Mutations in a minibinder against a DUF427 domain-containing protein

The target was a DUF427 domain-containing protein from Nitratireductor sp.

Target sequence: MFPETNPAPGFKMHPEHKVETRLYRGKVRVHADGTPVAETQYAVVVEETNHAPVYYIPFDDIDEQLLTPSNHVTRCPFKGKARYWNLKIGEHEIDNAVWAYETPYDEVLELAGLAAFFPNKVAVEVSDG

Starting binder sequence: QPLKELTEEEAEALVAQVRGKFANMIRDAAGAGGADGREDRRAFRHLARRYLRVYLKRRGYSRRSFRLAIRLLRRL

Folding the sequences together gives this model.
């Protein structure tokens, strides 16, 4: 049957857990060590129970030349498997600074093709445009 | 393995799913800016097109299938 379903298993056990996605009307910029890494007007903000908001940025708006693959992987029962990248700025490498859900569960399918940055590892700046 | 091809019916189903999910996300938009129909449509097309590219490529679909999905997405 098409499209195939991929439901998140976590909501069965935690029906009160909320994961909400919204378009962010404004600009999001990411800098690492003063170097521009990403800039977008098409960020998706994710608001999740007991989490600070997280801004997801389309890969087209990220300087992928600065990304190096990481072997780090985590799993979220609400969003799916997260893959990670390091940022390389000259000789400096910032470990596991970027993550993405490559096959997100149905509830957050809009996260496919987007990536997020840790604000304690890089500067994430949001503005109204 | 040979690349998969979407049928018209499969493409319509996929586009319907995408349209519903992304419309909800934009309806609930955050940030200080007010709603603007033109900008909302641009954001929808940008994000939905990206999703379709990733979805179809990851599942081994042809570029023809992607173009079909985009054609259907743009007609609405």
């Amino acid at each position: 049957m098409f499209p195939e379903t991929n439901p998140a298993p976590g909501f069965k056990m935690h029906p009160e857990h909320k994961v909400e996605t919204r378009l962010y009307r404004g600009k999001v910029r990411v800098h690492a060590d003063g170097t521009p890494v990403a800039e977008t007007q098409y960020a998706v903000v994710v608001e999740e129970t007991n989490h600070a908001p997280v801004y997801y940025i389309p890969f087209d708006d990220i300087d992928e030349q600065l990304l190096t693959p990481s072997n780090h992987v985590t799993r979220c029962p609400f969003k799916g498997k997260a893959r990670y990248w390091n940022l390389k700025i000259g000789e400096h490498e910032i470990d596991n600074a970027v993550w993405a859900y490559e096959t997100p569960y149905d509830e957050v399918l809009e996260l496919a093709g987007l990536a997020a940055f840790f604000p304690n590892k890089v500067a994430v700046e949001v503005s109204d445009g | 393995q040979p690349l998969k091809e979407l049928t018209e019916e499969e493409a319509e189903a996929l586009v319907a799913q995408v349209r519903g999910k992304f419309a909800n996300m934009i309806r609930d938009a955050a940030g200080a800016g007010g709603a603007d129909g033109r900008e909302d449509r641009r954001a929808f097309r940008h994000l939905a097109r990206r999703y379709l590219r990733v979805y179809l490529k990851r599942r081994g679909y042809s570029r023809r299938s992607f173009r079909l999905a985009i054609r259907l997405l743009r007609r609405l």

All structures and binding effects here were computed, not measured, and experiments might show something different.

Mutant 1. Binder phenylalanine 22 was changed to valine and leucine 47 to lysine. Phe22, in the first helix, had rested against target Glu110, and Leu47, in the second, against target Tyr42 and Val44. The modelled interface deteriorated sharply, and no reliable pose emerged. Losing hydrophobic bulk or placing a charge beside Val44 could have been responsible, but the two effects could not be separated.

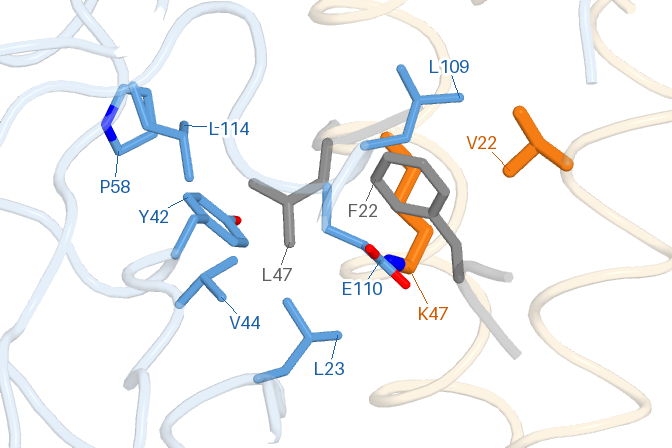
Phenylalanine 22 to valine and leucine 47 to lysine near target Tyr42, Val44 and Glu110, with old side chains gray, new ones orange and target residues blue. Only one of the repeated predictions is pictured each time, with dashes for its possible hydrogen bonds; the discussion ignores those that don't recur across predictions.

Mutant 2. Alanine 32, a binder loop residue touching target Asp128, was changed to proline. Predicted affinity rose. Pro32 kept that contact and also reached target Tyr24. Its ring probably added packing surface while stiffening the loop. This mutant became the parent sequence.

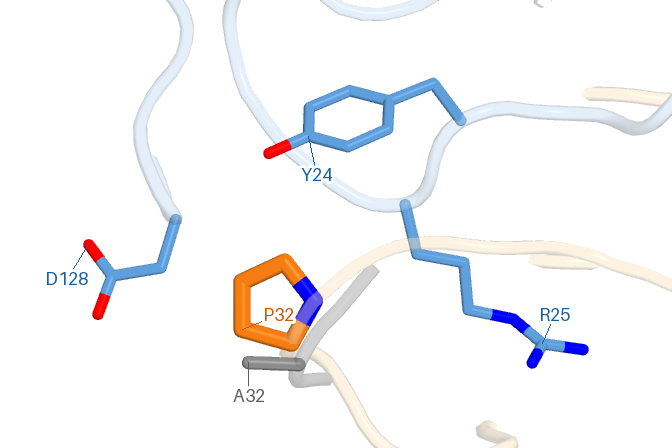
Alanine 32 to proline, with target Tyr24, Arg25 and Asp128.

Mutant 3. The binder mutations were leucine 6 to tyrosine and arginine 42 to leucine. Leu6, in the N-terminal loop, had lain against target Phe2, while Arg42, in the second helix, only grazed target Tyr42. The pair was predicted to impair binding severely. Without a dependable pose, neither mutation could be singled out.

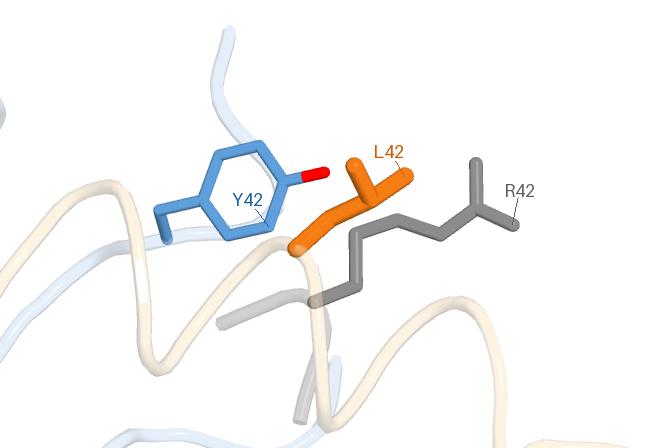
Arginine 42 to leucine, with target Tyr42.

Mutant 4. Binder aspartate 28 was changed to tyrosine and aspartate 40 to serine. Asp28, in the first helix, had touched target Arg22 and made a backbone hydrogen bond with it; Asp40, in the second, had formed a salt bridge with target Arg25. The mutant was far inferior by the score and could not be placed with confidence. Removing two negative charges near target arginines was a plausible cause, as was the bulk of tyrosine.

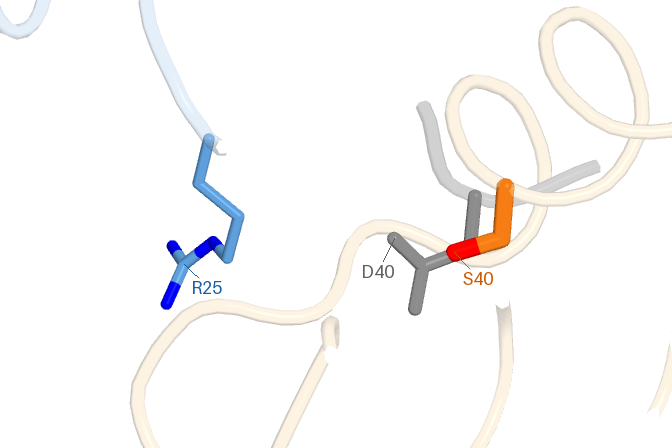
Aspartate 40 to serine, with target Arg25.

Mutant 5. Methionine 25, in the binder's first helix, was changed to tryptophan. It had contacted target Thr21, Arg22, Val44 and Glu110 and shared a backbone hydrogen bond with Leu23. Predicted affinity fell steeply. Trp25 touched all these residues and hydrogen-bonded to the Thr21 backbone, but the bond with Leu23 disappeared. The pose shifted, and binder Gln17 and Lys21 left target Leu109. The rigid ring probably did not fit where flexible methionine had.

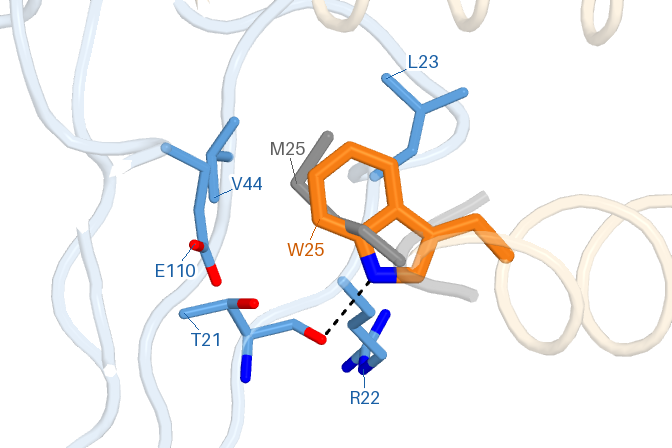
Methionine 25 to tryptophan, with target Thr21, Arg22, Leu23, Val44 and Glu110.

Mutant 6. Binder alanine 30 was changed to valine. This loop residue had touched target Arg22 and paired its backbone with Leu23 and Arg25. The modelled interface improved. Val30 retained these interactions, and binder Gly33 gained a backbone hydrogen bond with Arg25, although binder Lys21 lost its packing against target Glu110. Valine favors extended conformations and may have steadied the pairing. The mutation joined Pro32 in the parent sequence.

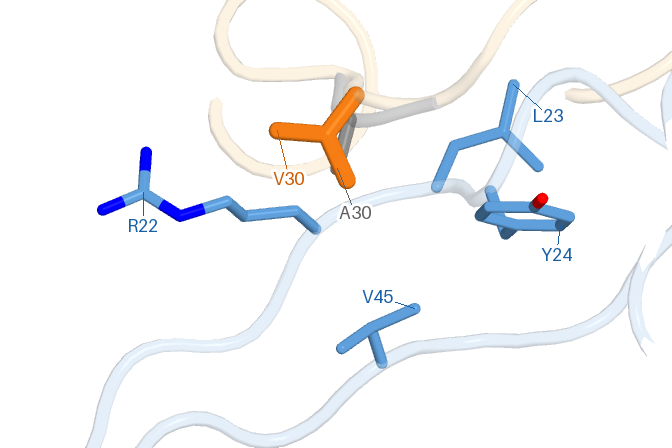
Alanine 30 to valine, with target Arg22, Leu23, Tyr24 and Val45.

Mutant 7. Binder lysine 21 was changed to arginine and leucine 47 to histidine. Lys21, in the first helix, had hydrogen-bonded to the target Glu107 backbone, touched Leu109 and formed a salt bridge with Glu110. Leu47 had lain against target Tyr42 and Val44. Together the mutations were predicted to improve binding. Arg21 kept lysine's interactions and added a hydrogen bond to the target Asp106 backbone, in keeping with arginine's extra donors. His47 gave up Val44 but hydrogen-bonded to the Tyr42 backbone. Binder Arg50 exchanged its salt bridge with target Asp60 for a bond to the Glu110 backbone. Either mutation could have supplied the benefit, and both entered the parent sequence.

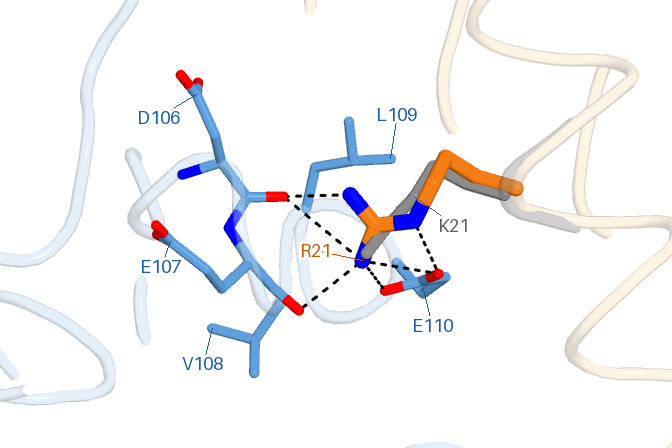
Lysine 21 to arginine, with target Asp106, Glu107, Leu109 and Glu110.

Mutant 8. Alanine 43, in the binder's second helix, was changed to leucine. Its methyl group had sat against target Leu23 and Tyr42. The modelled interface deteriorated greatly. Leu43 kept only Tyr42, and binder Gln17, Arg21 and Phe22 all lost target Leu109. The larger side chain probably wedged the binder out of position.

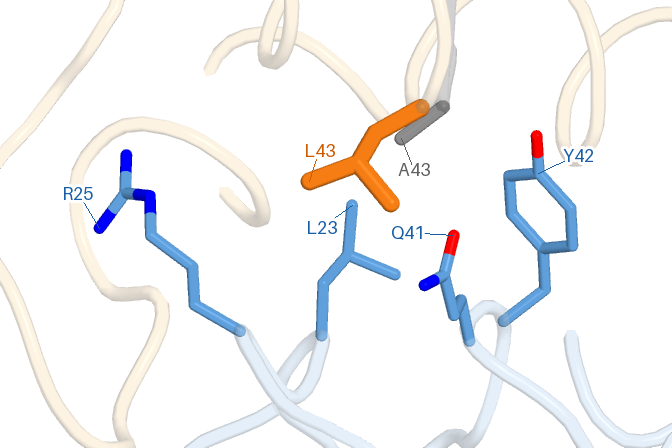
Alanine 43 to leucine, with target Leu23, Arg25 and Tyr42.

Mutant 9. Binder methionine 25 was changed to phenylalanine. In the parent sequence it had touched target Thr21, Arg22, Leu23, Val44 and Glu110, with a backbone hydrogen bond to Leu23. A large fall in predicted affinity followed. Like tryptophan, Phe25 kept these neighbors but lost the hydrogen bond, and binder Gln17 again left target Leu109. Both results suggested that an aromatic ring here disturbed the backbone pairing.

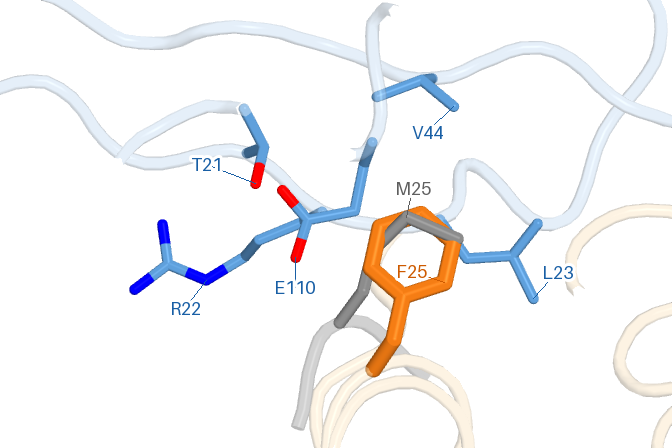
Methionine 25 to phenylalanine, with target Thr21, Arg22, Leu23, Val44 and Glu110.

Mutant 10. Binder glycine 31 was changed to alanine and alanine 43 to phenylalanine. Gly31, in the loop, had brushed target Tyr24 and Arg25, and Ala43 had contacted target Leu23 and Tyr42. By the score, this mutant was much inferior. Both new residues reached Arg25, and Phe43 retained alanine's partners, but binder Arg21 lost target Glu107's backbone hydrogen bond and the Leu109 contact. The resemblance to mutant 8 suggested crowding at position 43, though Ala31 may have contributed.

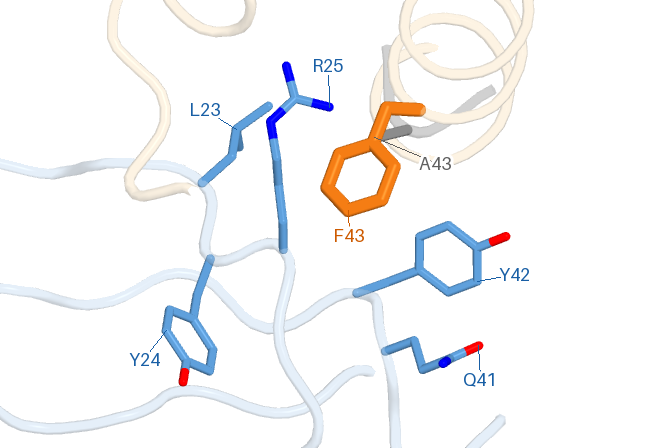
Alanine 43 to phenylalanine, with target Leu23, Arg25 and Tyr42.

Mutant 11. Binder aspartate 28, by then only lightly touching target Arg22, was changed to alanine. This was predicted to impair binding greatly. Ala28 skimmed target Thr21 and Arg22. Binder Met25 stopped packing against target Leu23, and binder Val30 lost both Arg22 and its backbone bond with Leu23. The loop pairing seemed to have loosened, but aspartate's marginal contact did not explain why.

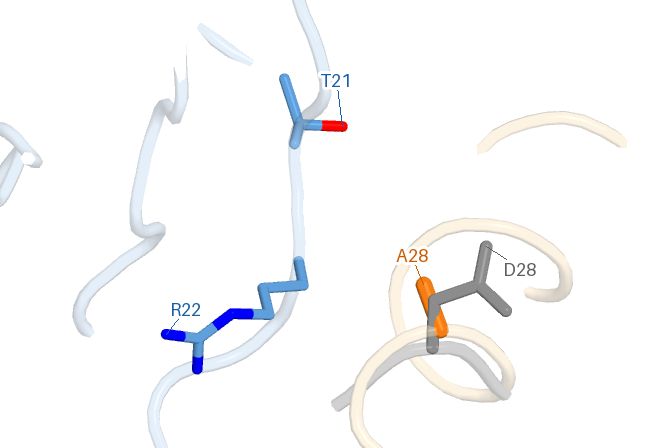
Aspartate 28 to alanine, with target Thr21 and Arg22.

Mutant 12. Glycine 33, a binder loop residue whose backbone hydrogen-bonded to that of target Arg25, was changed to arginine. Predicted affinity was essentially unchanged. Arg33 leaned against Arg25, bringing like charges together, and the original bond was lost. A new backbone bond from binder Gly31 to Arg25 may have compensated. The parent sequence kept glycine.

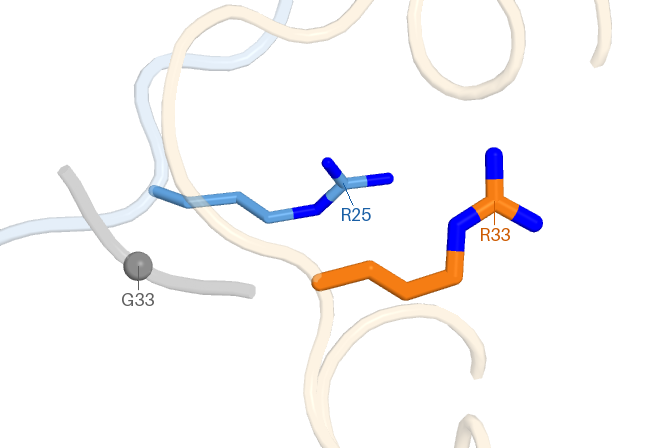
Glycine 33 to arginine beside target Arg25, with the old binder superimposed on the new pose.

Mutant 13. Binder aspartate 28 to alanine was combined with tyrosine 55 to leucine. Asp28 had grazed target Arg22, and Tyr55, in the second helix, had been at the fringe of target Phe2, Pro3 and Glu4. The modelled interface held about level. Leu55 made no consistent contact, while Ala28 now touched Arg22 and formed a backbone hydrogen bond with it. The contrast with mutant 11 suggested that the cost of losing aspartate depended on context. Neither mutation was retained.

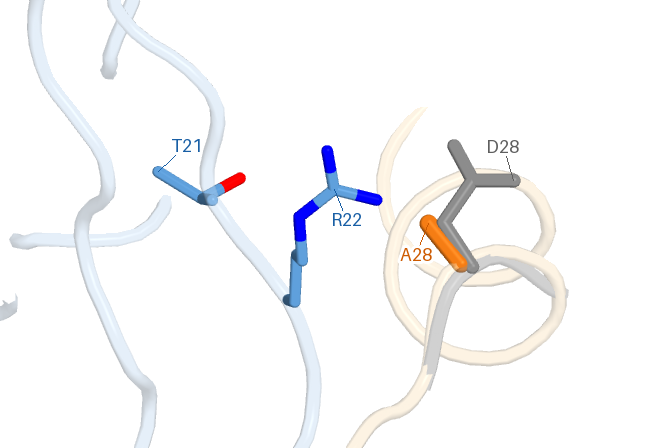
Aspartate 28 to alanine, with target Thr21 and Arg22.

Mutant 14. Glutamate 9, in the binder's first helix and without a stable target contact, was changed to alanine. The mutant was comparable to the parent sequence by the score. Ala9 also stayed clear of the target, which probably explained the indifference. Glutamate was kept.

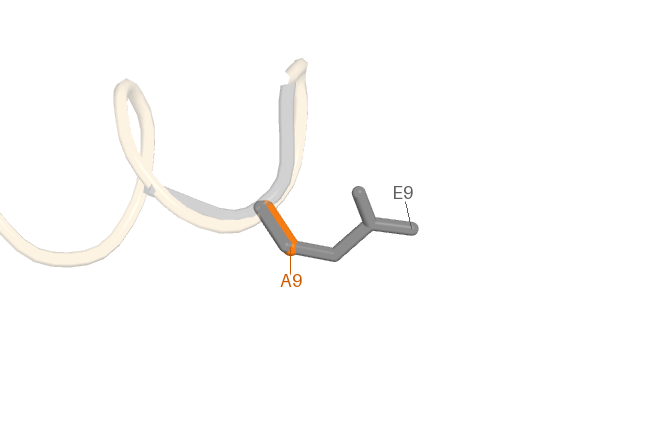
Glutamate 9 to alanine, with no target residue near enough to draw.

Mutant 15. Arginine 50, in the binder's second helix, was changed to asparagine. It had hydrogen-bonded to the backbones of target Glu110 and Ala112 and lain against Gly113 and Leu114. Predicted affinity fell markedly. Asn50 bonded only to the Gly113 backbone, and binder Arg21 lost its packing against Glu110. Asparagine was probably too short to replace arginine's network.

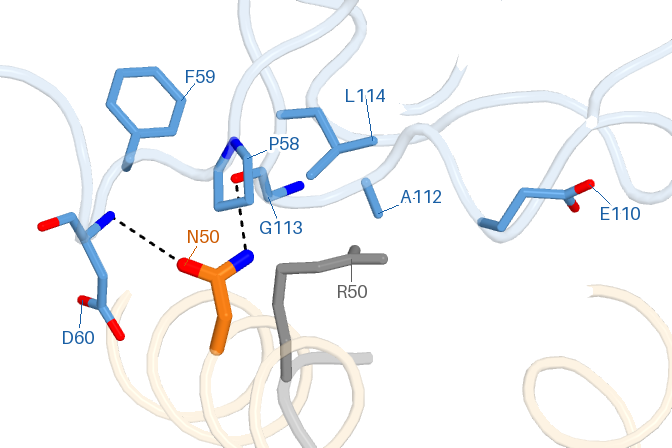
Arginine 50 to asparagine, with target Glu110, Ala112, Gly113 and Leu114.

Mutant 16. Leucine 14, in the binder's first helix and resting on target Pro3, was changed to valine. The modelled interface deteriorated. Val14 touched target Phe2 instead. Its shorter reach and lower helix propensity may both have mattered, and leucine stayed.

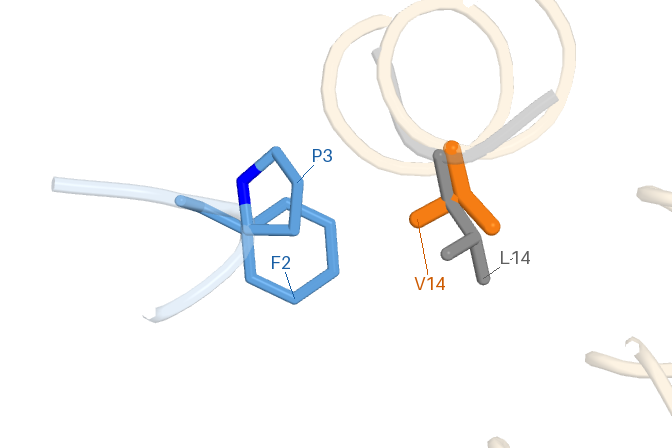
Leucine 14 to valine, with target Phe2 and Pro3.

The best design was mutant 7, carrying lysine 21 to arginine, alanine 30 to valine, alanine 32 to proline and leucine 47 to histidine. It was far superior to the starting binder by the score, and its interface was predicted with confidence.

Final binder sequence: QPLKELTEEEAEALVAQVRGRFANMIRDAVGPGGADGREDRRAFRHHARRYLRVYLKRRGYSRRSFRLAIRLLRRL

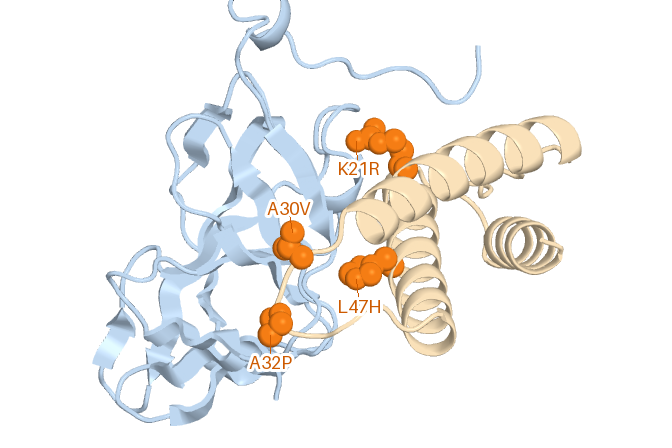
The final complex, with the target pale blue, the binder pale orange and side chains differing from the start as orange spheres.

The predictions favored a binder that paired its backbone with target Leu23 and Arg25. Flexible methionine at binder position 25, valine at 30 and proline at 32 suited this stretch. Near target Leu23 and Tyr42, they favored a small alanine at binder position 43. Around target residues 106 to 114, they favored long hydrogen-bond donors reaching the backbone: Arg50, and Arg21, which was tested only together with His47. Binder Leu14 was preferred to valine near the target's N-terminus. Binder Phe22 against target Leu109 and Glu110, and binder Asp40 opposite target Arg25, also supported the modelled interface, though neither was tested alone.

The predictions argued against aromatic rings at binder position 25, bulk at 43 and a short side chain at 50, and called for caution in replacing Asp28. Larger side chains that preserved local contacts were still disfavored when backbone hydrogen bonds or contacts around target Leu109 were lost.